User: The target is bacterial nitrile hydratase subunit beta: MNTATASPDEPIRYPDGATVRVRSGSPAHHFRTPAYIQGHTGVVDALCGVYPNPESLAHGGDGLPRQPLYRIRLRQTDLWSDYAGNPADTLLVDVYQHWLEPA

The starting binder is a nanobody, with both chains numbered sequentially: QVQLVETGGGLVQPGGSLRLSCTASGFTFSDFDMHWVRQAPGKGLEWLSSIDEEGFFKSYADSVKGRFTISRDNAKNTLYLQMNSLQPDDTAVYFCARPRSNSEPNSLGYWGQGTQVTVSS

Predicted structure:
Amino acid sequence: MNTATASPDEPIRYPDGATVRVRSGSPAHHFRTPAYIQGHTGVVDALCGVYPNPESLAHGGDGLPRQPLYRIRLRQTDLWSDYAGNPADTLLVDVYQHWLEPA
Amino acid sequence: QVQLVETGGGLVQPGGSLRLSCTASGFTFSDFDMHWVRQAPGKGLEWLSSIDEEGFFKSYADSVKGRFTISRDNAKNTLYLQMNSLQPDDTAVYFCARPRSNSEPNSLGYWGQGTQVTVSS
């Protein structure tokens, strides 16, 4: 009696071009989002895929529902306090949907 | 005393590859996100890539995505940058960097003297 009928995949919420914010969190080592992007706004560049939830797996769960993983584009001038490069420069990072919120 | 020592630079032809290493000492390496930055002649610092404490999340500047790969070995206190498909525009001094503190993750407080990479035919 351990077969709960749960959706195997979390629904995809963000189309390409959507503006999102990376959630902030504590405690740090249970969250897979790097500290330097937390709280920052970016744009969805692409959906990378749908994978087992790593936070569920880390706590002994089954990774369900699986989570969309997005490539997020952020502006470098928004991230680094002394950034002296081109103001149009961006970075790309892959972030799971449950770590994103609408901006 | 925090120390970061970069090695592995050199002269390569366009299309070539190099692997940079950064050996860390004076702090608990596994507690920090780590970064690679570079400085081309006459230009400011350009952030290139970052890796979280456990090596799970990696991020890249648009200009190097798909060509550079960051990794770390916490048992050896070493950060790596594998650089493939090098182009003349990649010519720069390359630094590994650590945040000033975990409460200031976006301020790079420590780096070494760097290692020169020159891409020329």
């Amino acid at each position: 009696m351990n077969t709960a009928t749960a959706s195997p995949d979390e629904p995809i919420r963000y189309p390409d071009g959507a503006t999102v914010r990376v959630r902030s969190g504590s405690p740090a080592h249970h969250f897979r989002t790097p500290a330097y992007i937390q709280g920052h706004t970016g744009v969805v560049d692409a959906l990378c895929g749908v994978y087992p939830n790593p936070e569920s797996l880390a706590h002994g769960g089954d990774g369900l529902p699986r989570q969309p993983l997005y490539r997020i584009r952020l502006r470098q001038t928004d991230l680094w306090s002394d950034y002296a490069g081109n103001p149009a420069d961006t970075l790309l990072v892959d972030v799971y949907q449950h770590w994103l919120e609408p901006a | 005393q925090v120390q970061l020592v970069e090695t592995g630079g050199g002269l390569v032809q366009p299309g070539g590859s190099l692997r940079l290493s950064c050996t860390a000492s004076g702090f608990t390496f596994s507690d920090f996100d780590m970064h690679w930055v570079r400085q081309a002649p006459g230009k400011g610092l350009e952030w290139l890539s970052s890796i979280d404490e456990e090596g799970f999340f990696k991020s890249y500047a648009d200009s190097v995505k798909g060509r550079f790969t960051i990794s770390r070995d916490n048992a050896k206190n070493t950060l790596y940058l594998q650089m493939n498909s090098l182009q003349p525009d990649d010519t720069a001094v390359y630094f590994c960097a650590r945040p000033r503190s975990n409460s200031e993750p976006n301020s790079l407080g420590y780096w070494g003297q760097g290692t020169q990479v020159t891409v020329s035919s």

Model: All structures and binding effects discussed here are computed, not measured.

User: My colleague wonders whether the binder swap N106->F weakens or strengthens binding. What is your opinion?

Model: Predicted binding is far weaker. In the binder's CDR3, N106 rests against target Y36 and L79, hydrogen-bonds to their backbones, and pairs its own backbone with that of target S81. The variant has no reliable bound structure, perhaps because phenylalanine cannot replace the amide's hydrogen bonds.

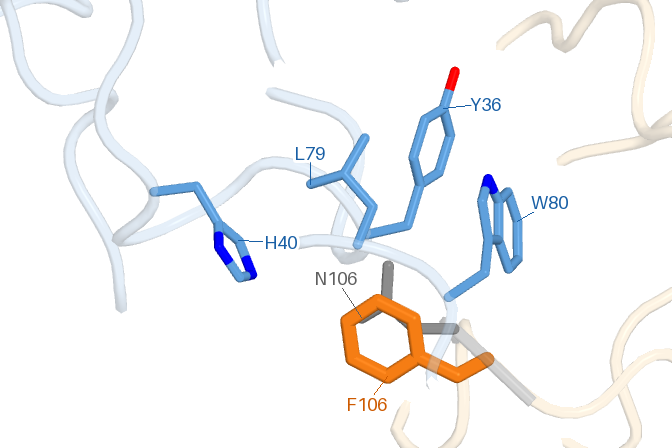
N106->F, with the old side chain gray, the new one orange, and target Y36, H40, L79 and W80 blue. Only one of the repeated predictions is pictured each time, with dashes for its possible hydrogen bonds; a bond that most other predictions lack is treated as absent in the text.

User: What is the impact of D33->E on binding strength?

Model: Predicted strength increases. In CDR1, D33 only grazes target P34, A35 and Y36. Glutamate packs against them and hydrogen-bonds to the A35 backbone, so its extra methylene probably supplies useful reach. This variant becomes the parent sequence for the next step.

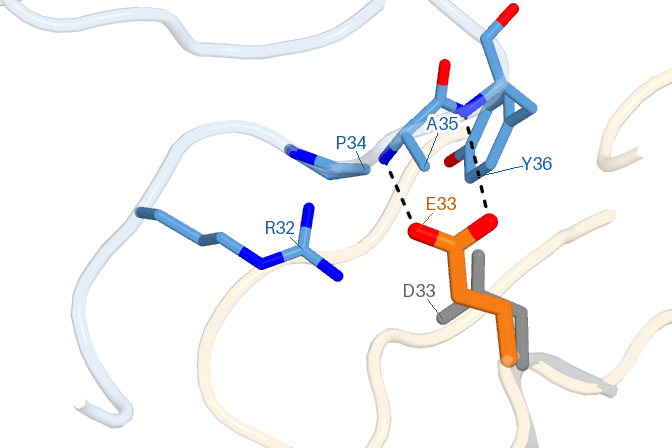
D33->E beside target R32, P34, A35 and Y36.

User: Would E53->R count as affinity-maturing?

Model: No, computed affinity stays about flat, and E53 is retained. The swap turns a CDR2 salt bridge with target R32 into a meeting of positive charges. The contacts do not explain why this costs so little.

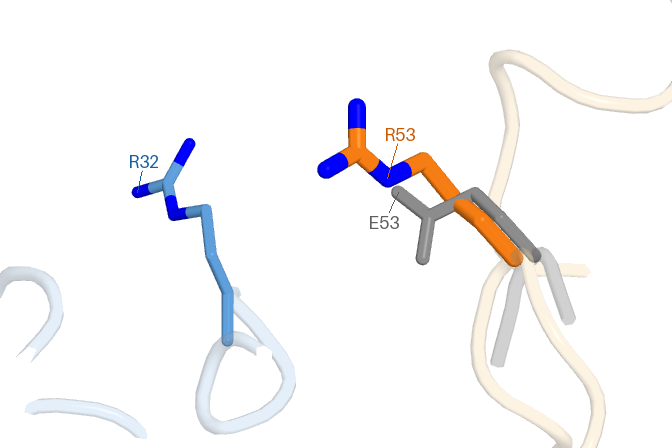
E53->R beside target R32.

User: Does N106->G favour or disfavour binding?

Model: It strongly disfavours predicted binding. Glycine removes the side chain that hydrogen-bonds to the backbone of target Y36 and L79, and no convincing complex emerges. Added loop flexibility may contribute too.

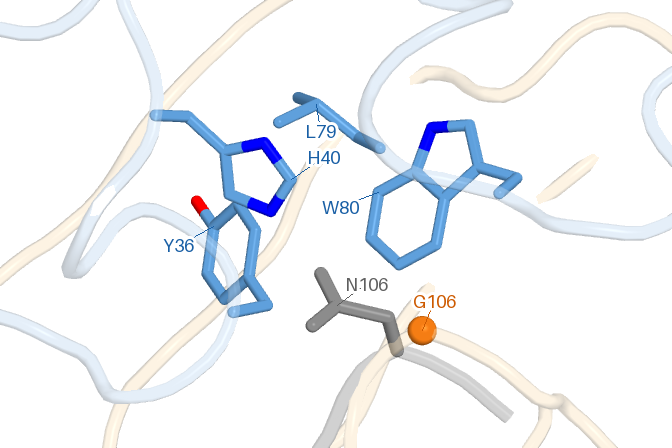
N106->G with target Y36, H40, L79 and W80.

User: Give a verdict on F57->V: tighter, looser or the same?

Model: Tighter, as modelled, so V57 joins the parent sequence. In CDR2, phenylalanine lies against target R32, P34 and Y96, whereas the compact valine meets F31 and P34. Binder W47 also loses its packing with target Q76 and L91, so the contacts give no clear reason for the gain.

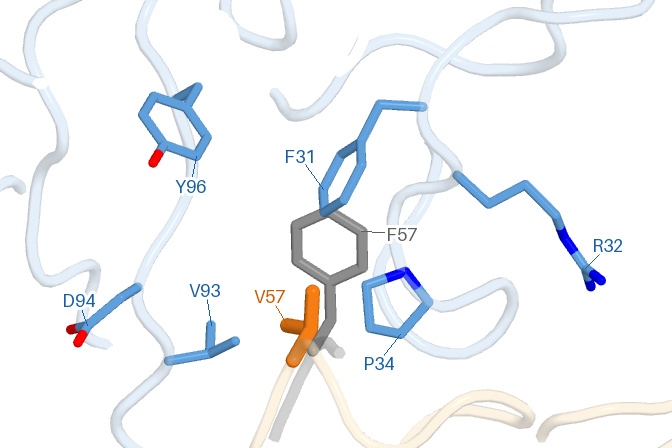
F57->V with target residues including F31, R32, P34 and Y96.

User: My colleague asks how S50->M compares with the parent sequence. Your view?

Model: It is predicted to bind far more poorly. The small S50 of CDR2 sits against target Y36, and with methionine the binder cannot be placed reliably. There is probably too little room for a long side chain.

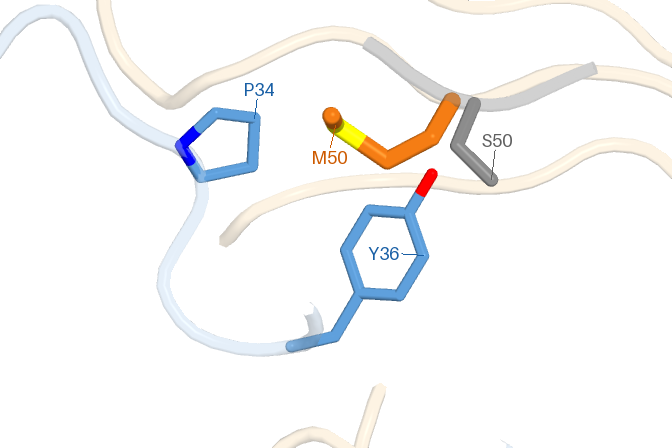
S50->M near target P34 and Y36.

User: How does N106->S affect binding strength?

Model: Computed strength drops sharply, leaving the binding mode uncertain. Asparagine packs against target Y36, L79 and W80 and hydrogen-bonds to the Y36 and L79 backbones. Serine is also polar, but likely too short to span those partners.

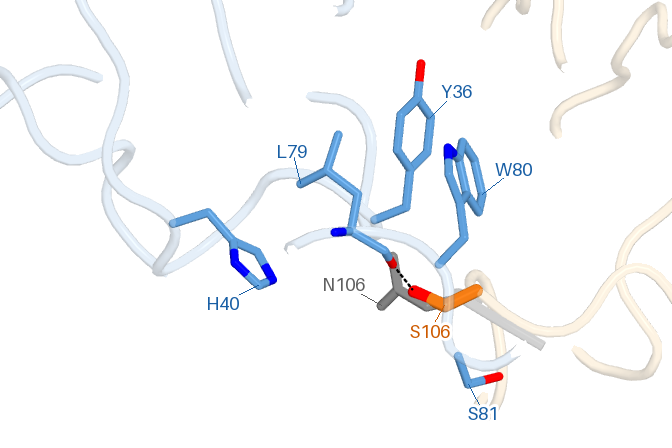
N106->S with target Y36, H40, L79, W80 and S81.

User: Would N106->W count as affinity-maturing?

Model: No, it severely erodes predicted affinity, and no dependable complex results. Tryptophan offers more surface, but apparently cannot reproduce the amide's fit against the backbone of target Y36 and L79.

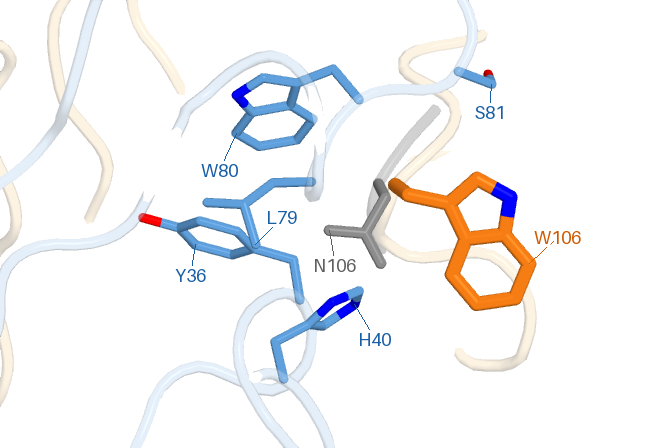
N106->W with target Y36, H40, L79, W80 and S81.

User: Is K58->W favourable or unfavourable for binding?

Model: Unfavourable, by prediction. K58 in CDR2 brushes target L92, V93 and D94, while tryptophan only skims V93. Losing a positive charge near D94 might matter, but such faint contacts leave the cause open.

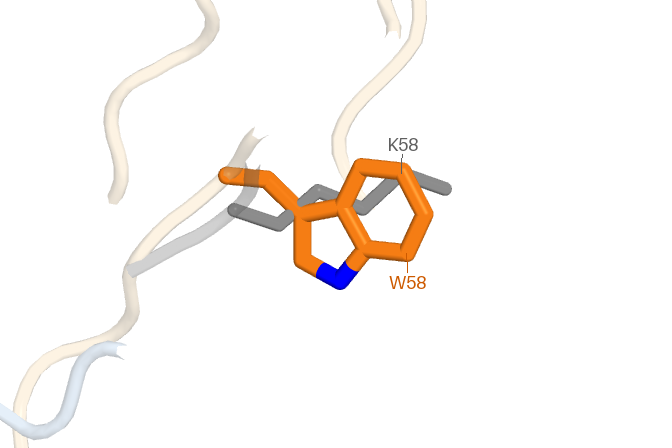
K58->W, with no target residue near enough to draw.

User: Tighter, looser or the same for S50->T?

Model: Looser, in the prediction. Threonine still leans on target Y36, as serine does, but binder E33 and H35 lose their packing against that tyrosine. The added methyl seems to disturb the fit of its neighbours.

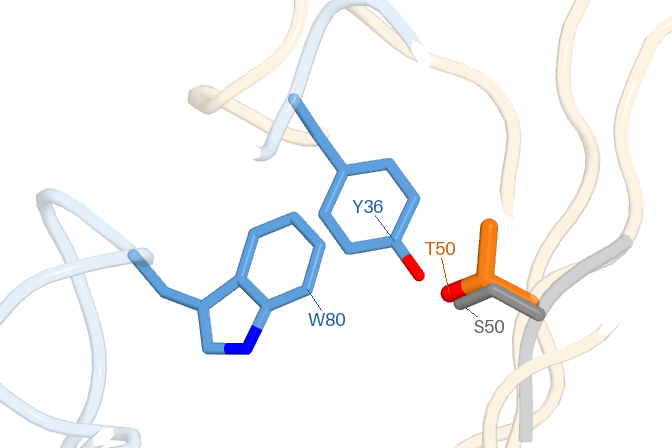
S50->T beside target Y36 and W80.

User: A colleague asks whether L108->M binds more strongly or more poorly than the parent sequence. Which is it?

Model: It is predicted to bind far more strongly, and M108 is carried forward. In CDR3, leucine has no consistent target contact, while methionine just reaches target W80. Its flexible, sulfur-bearing chain suits aromatic neighbours, though so light a touch does not explain so large a gain.

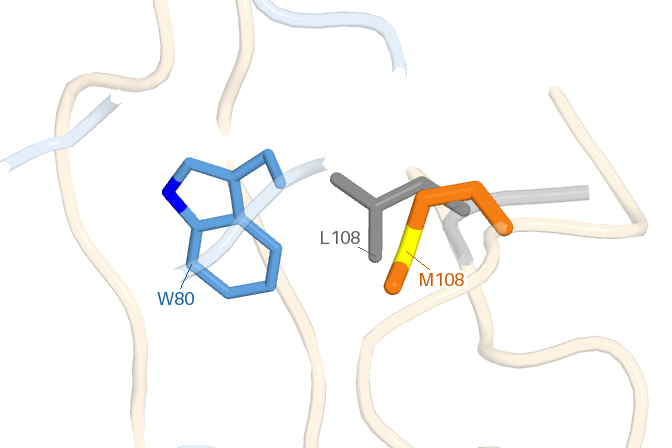
L108->M near target W80.

User: Identify the impact of F56->Y.

Model: Predicted binding strength is essentially unaffected, so F56 stays. This CDR2 ring trades packing with target F31 and P54 for packing with R32, apparently an even exchange.

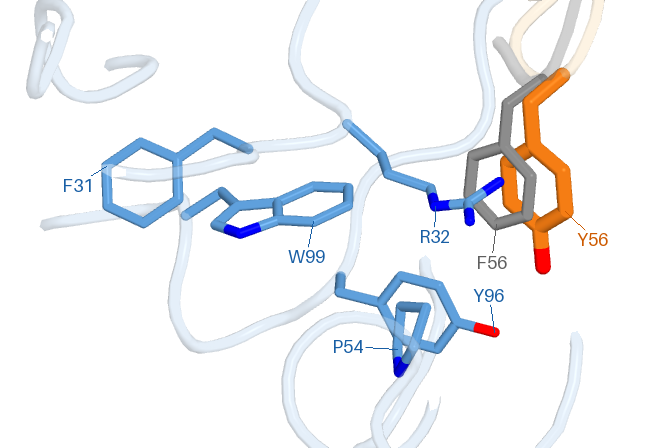
F56->Y with target F31, R32, P54, Y96 and W99.

User: Does S59->L mature affinity?

Model: No, expected affinity falls steeply. S59 in CDR2 hydrogen-bonds to target Y36 and nestles against L91 and V93. Leucine gives no trustworthy bound arrangement, which suggests it is too bulky despite those hydrophobic neighbours.

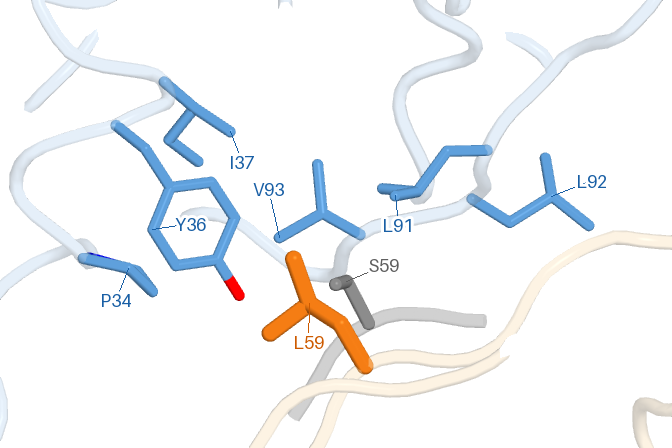
S59->L among target residues including Y36, L91 and V93.

User: Comment on whether V57->F favours or disfavours binding.

Model: It does neither in the prediction, and V57 remains. Valine now contacts target P34 and W99, while phenylalanine covers F31, R32, P34 and Y96. Valine's earlier advantage does not reappear with binder M108 present, so that preference deserves caution.

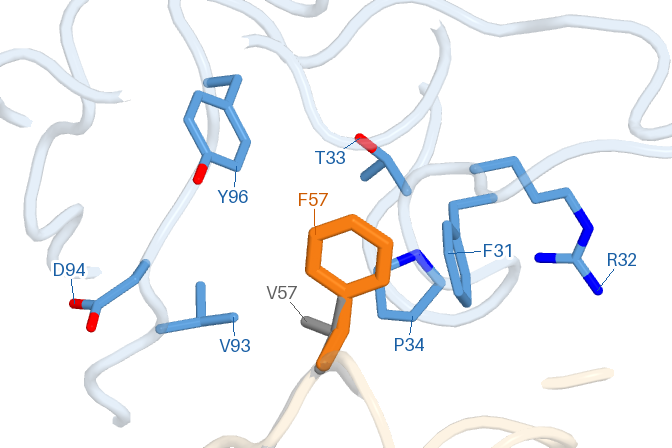
V57->F with target residues including F31, R32, P34 and Y96.

User: What is the verdict on E33->I?

Model: Much looser, as computed, with no well-defined complex. Glutamate lies along target P34, A35 and Y36, now hydrogen-bonding to the backbones of both A35 and Y36. Branched, nonpolar isoleucine cannot make those bonds, which probably contributes to the loss.

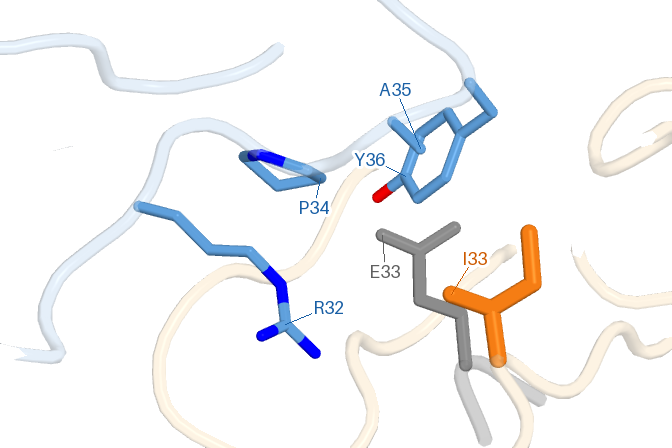
E33->I beside target R32, P34, A35 and Y36.

User: My colleague is curious about D52->F. How does it compare with the parent sequence?

Model: Modelled binding is weaker. D52 in CDR2 lightly touches target F31 and P34, whereas phenylalanine packs along F31, R32, T33 and P34. The extra contact brings no benefit, and the reason is unclear.

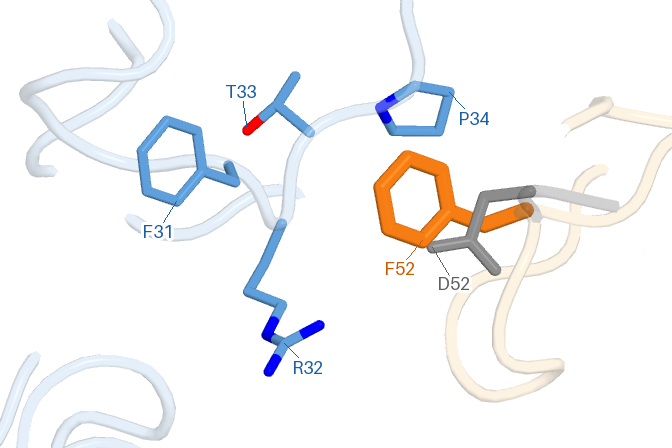
D52->F beside target F31, R32, T33 and P34.

User: What does S59->G do to binding strength?

Model: Predicted strength is about unchanged, and the parent sequence keeps S59. Glycine gives up the hydrogen bond to target Y36 and only grazes Y36, L91, L92 and V93. Binder E33 also loses its packing with target Y36. Taken with the leucine step, this suggests that small size matters more here than the hydroxyl.

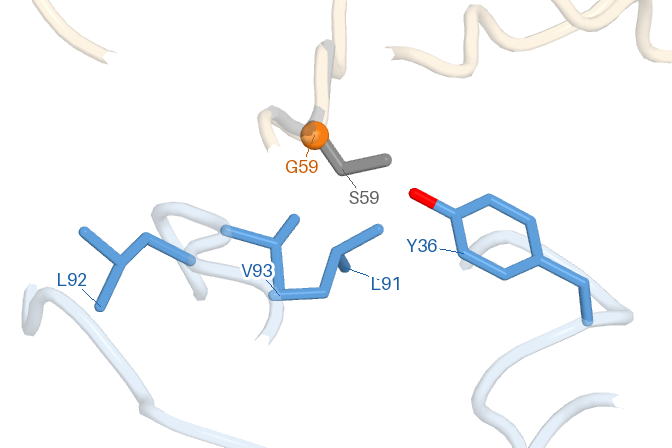
S59->G with target Y36, L91, L92 and V93.

User: Would you call S50->Y affinity-maturing?

Model: No, it greatly erodes computed affinity, and the binder finds no clear placement. A large ring probably cannot fit where serine meets target Y36, consistent with the methionine and threonine steps.

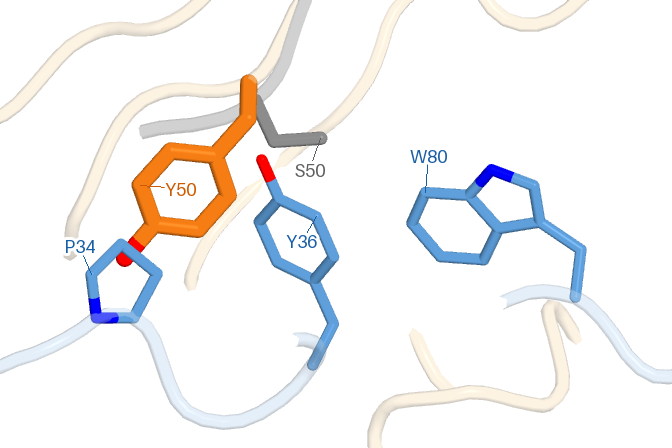
S50->Y near target P34, Y36 and W80.

User: Does P105->R favour or disfavour binding?

Model: It is predicted to disfavour binding heavily. P105 in CDR3 rests on target A35 and Y36, and arginine yields no credible complex. A long, charged side chain may sacrifice both that compact fit and proline's restraint on the loop.

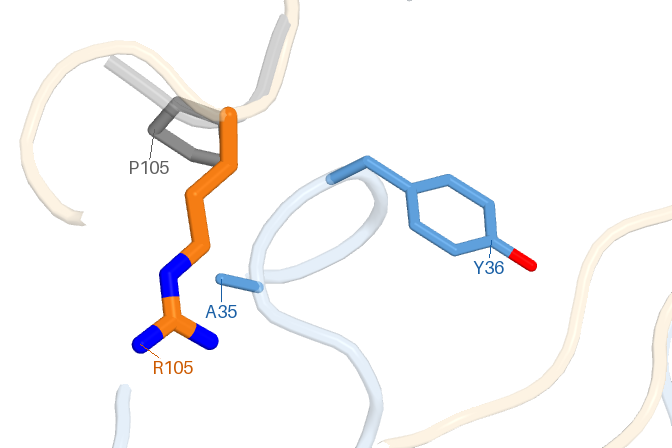
P105->R beside target A35 and Y36.

User: Which design is best overall?

Model: D33->E+F57->V+L108->M has a confidently modelled interface and is predicted to bind far better than the start: QVQLVETGGGLVQPGGSLRLSCTASGFTFSDFEMHWVRQAPGKGLEWLSSIDEEGFVKSYADSVKGRFTISRDNAKNTLYLQMNSLQPDDTAVYFCARPRSNSEPNSMGYWGQGTQVTVSS

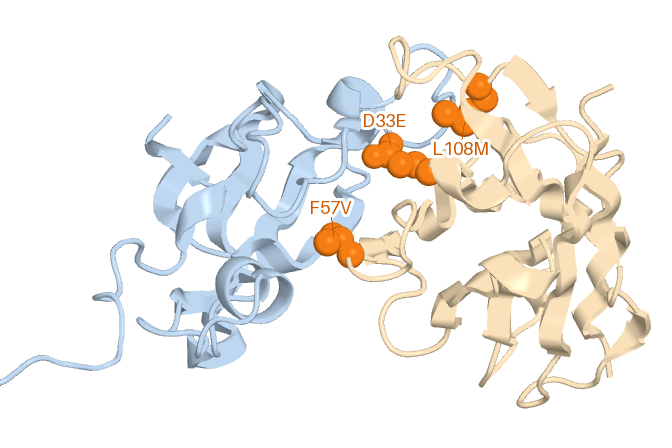
The final complex, with the target pale blue, the binder pale orange and the changed side chains as orange spheres.

User: What does this target want from a binder?

Model: The predictions favour a close fit around target Y36, with hydrogen bonds to the nearby backbone. On the binder, that means glutamate at 33, asparagine at 106, compact proline at 105, serine at 50 and a small residue at 59. They also favour methionine at 108, near target W80, and less certainly valine at 57. Binder positions 53 and 56 tolerate the swaps tried.

Other modelled contacts go untested. Binder H35 packs against target Y36 and W80, and binder W47 against target W80, D82 and Y83. Binder Y60 and D62 pair backbones with target L92 and T90, and D62 forms a salt bridge with target R73.

The predictions argue against replacing binder N106, enlarging positions 50 or 59, or introducing I33, F52, W58 or R105 into the binder.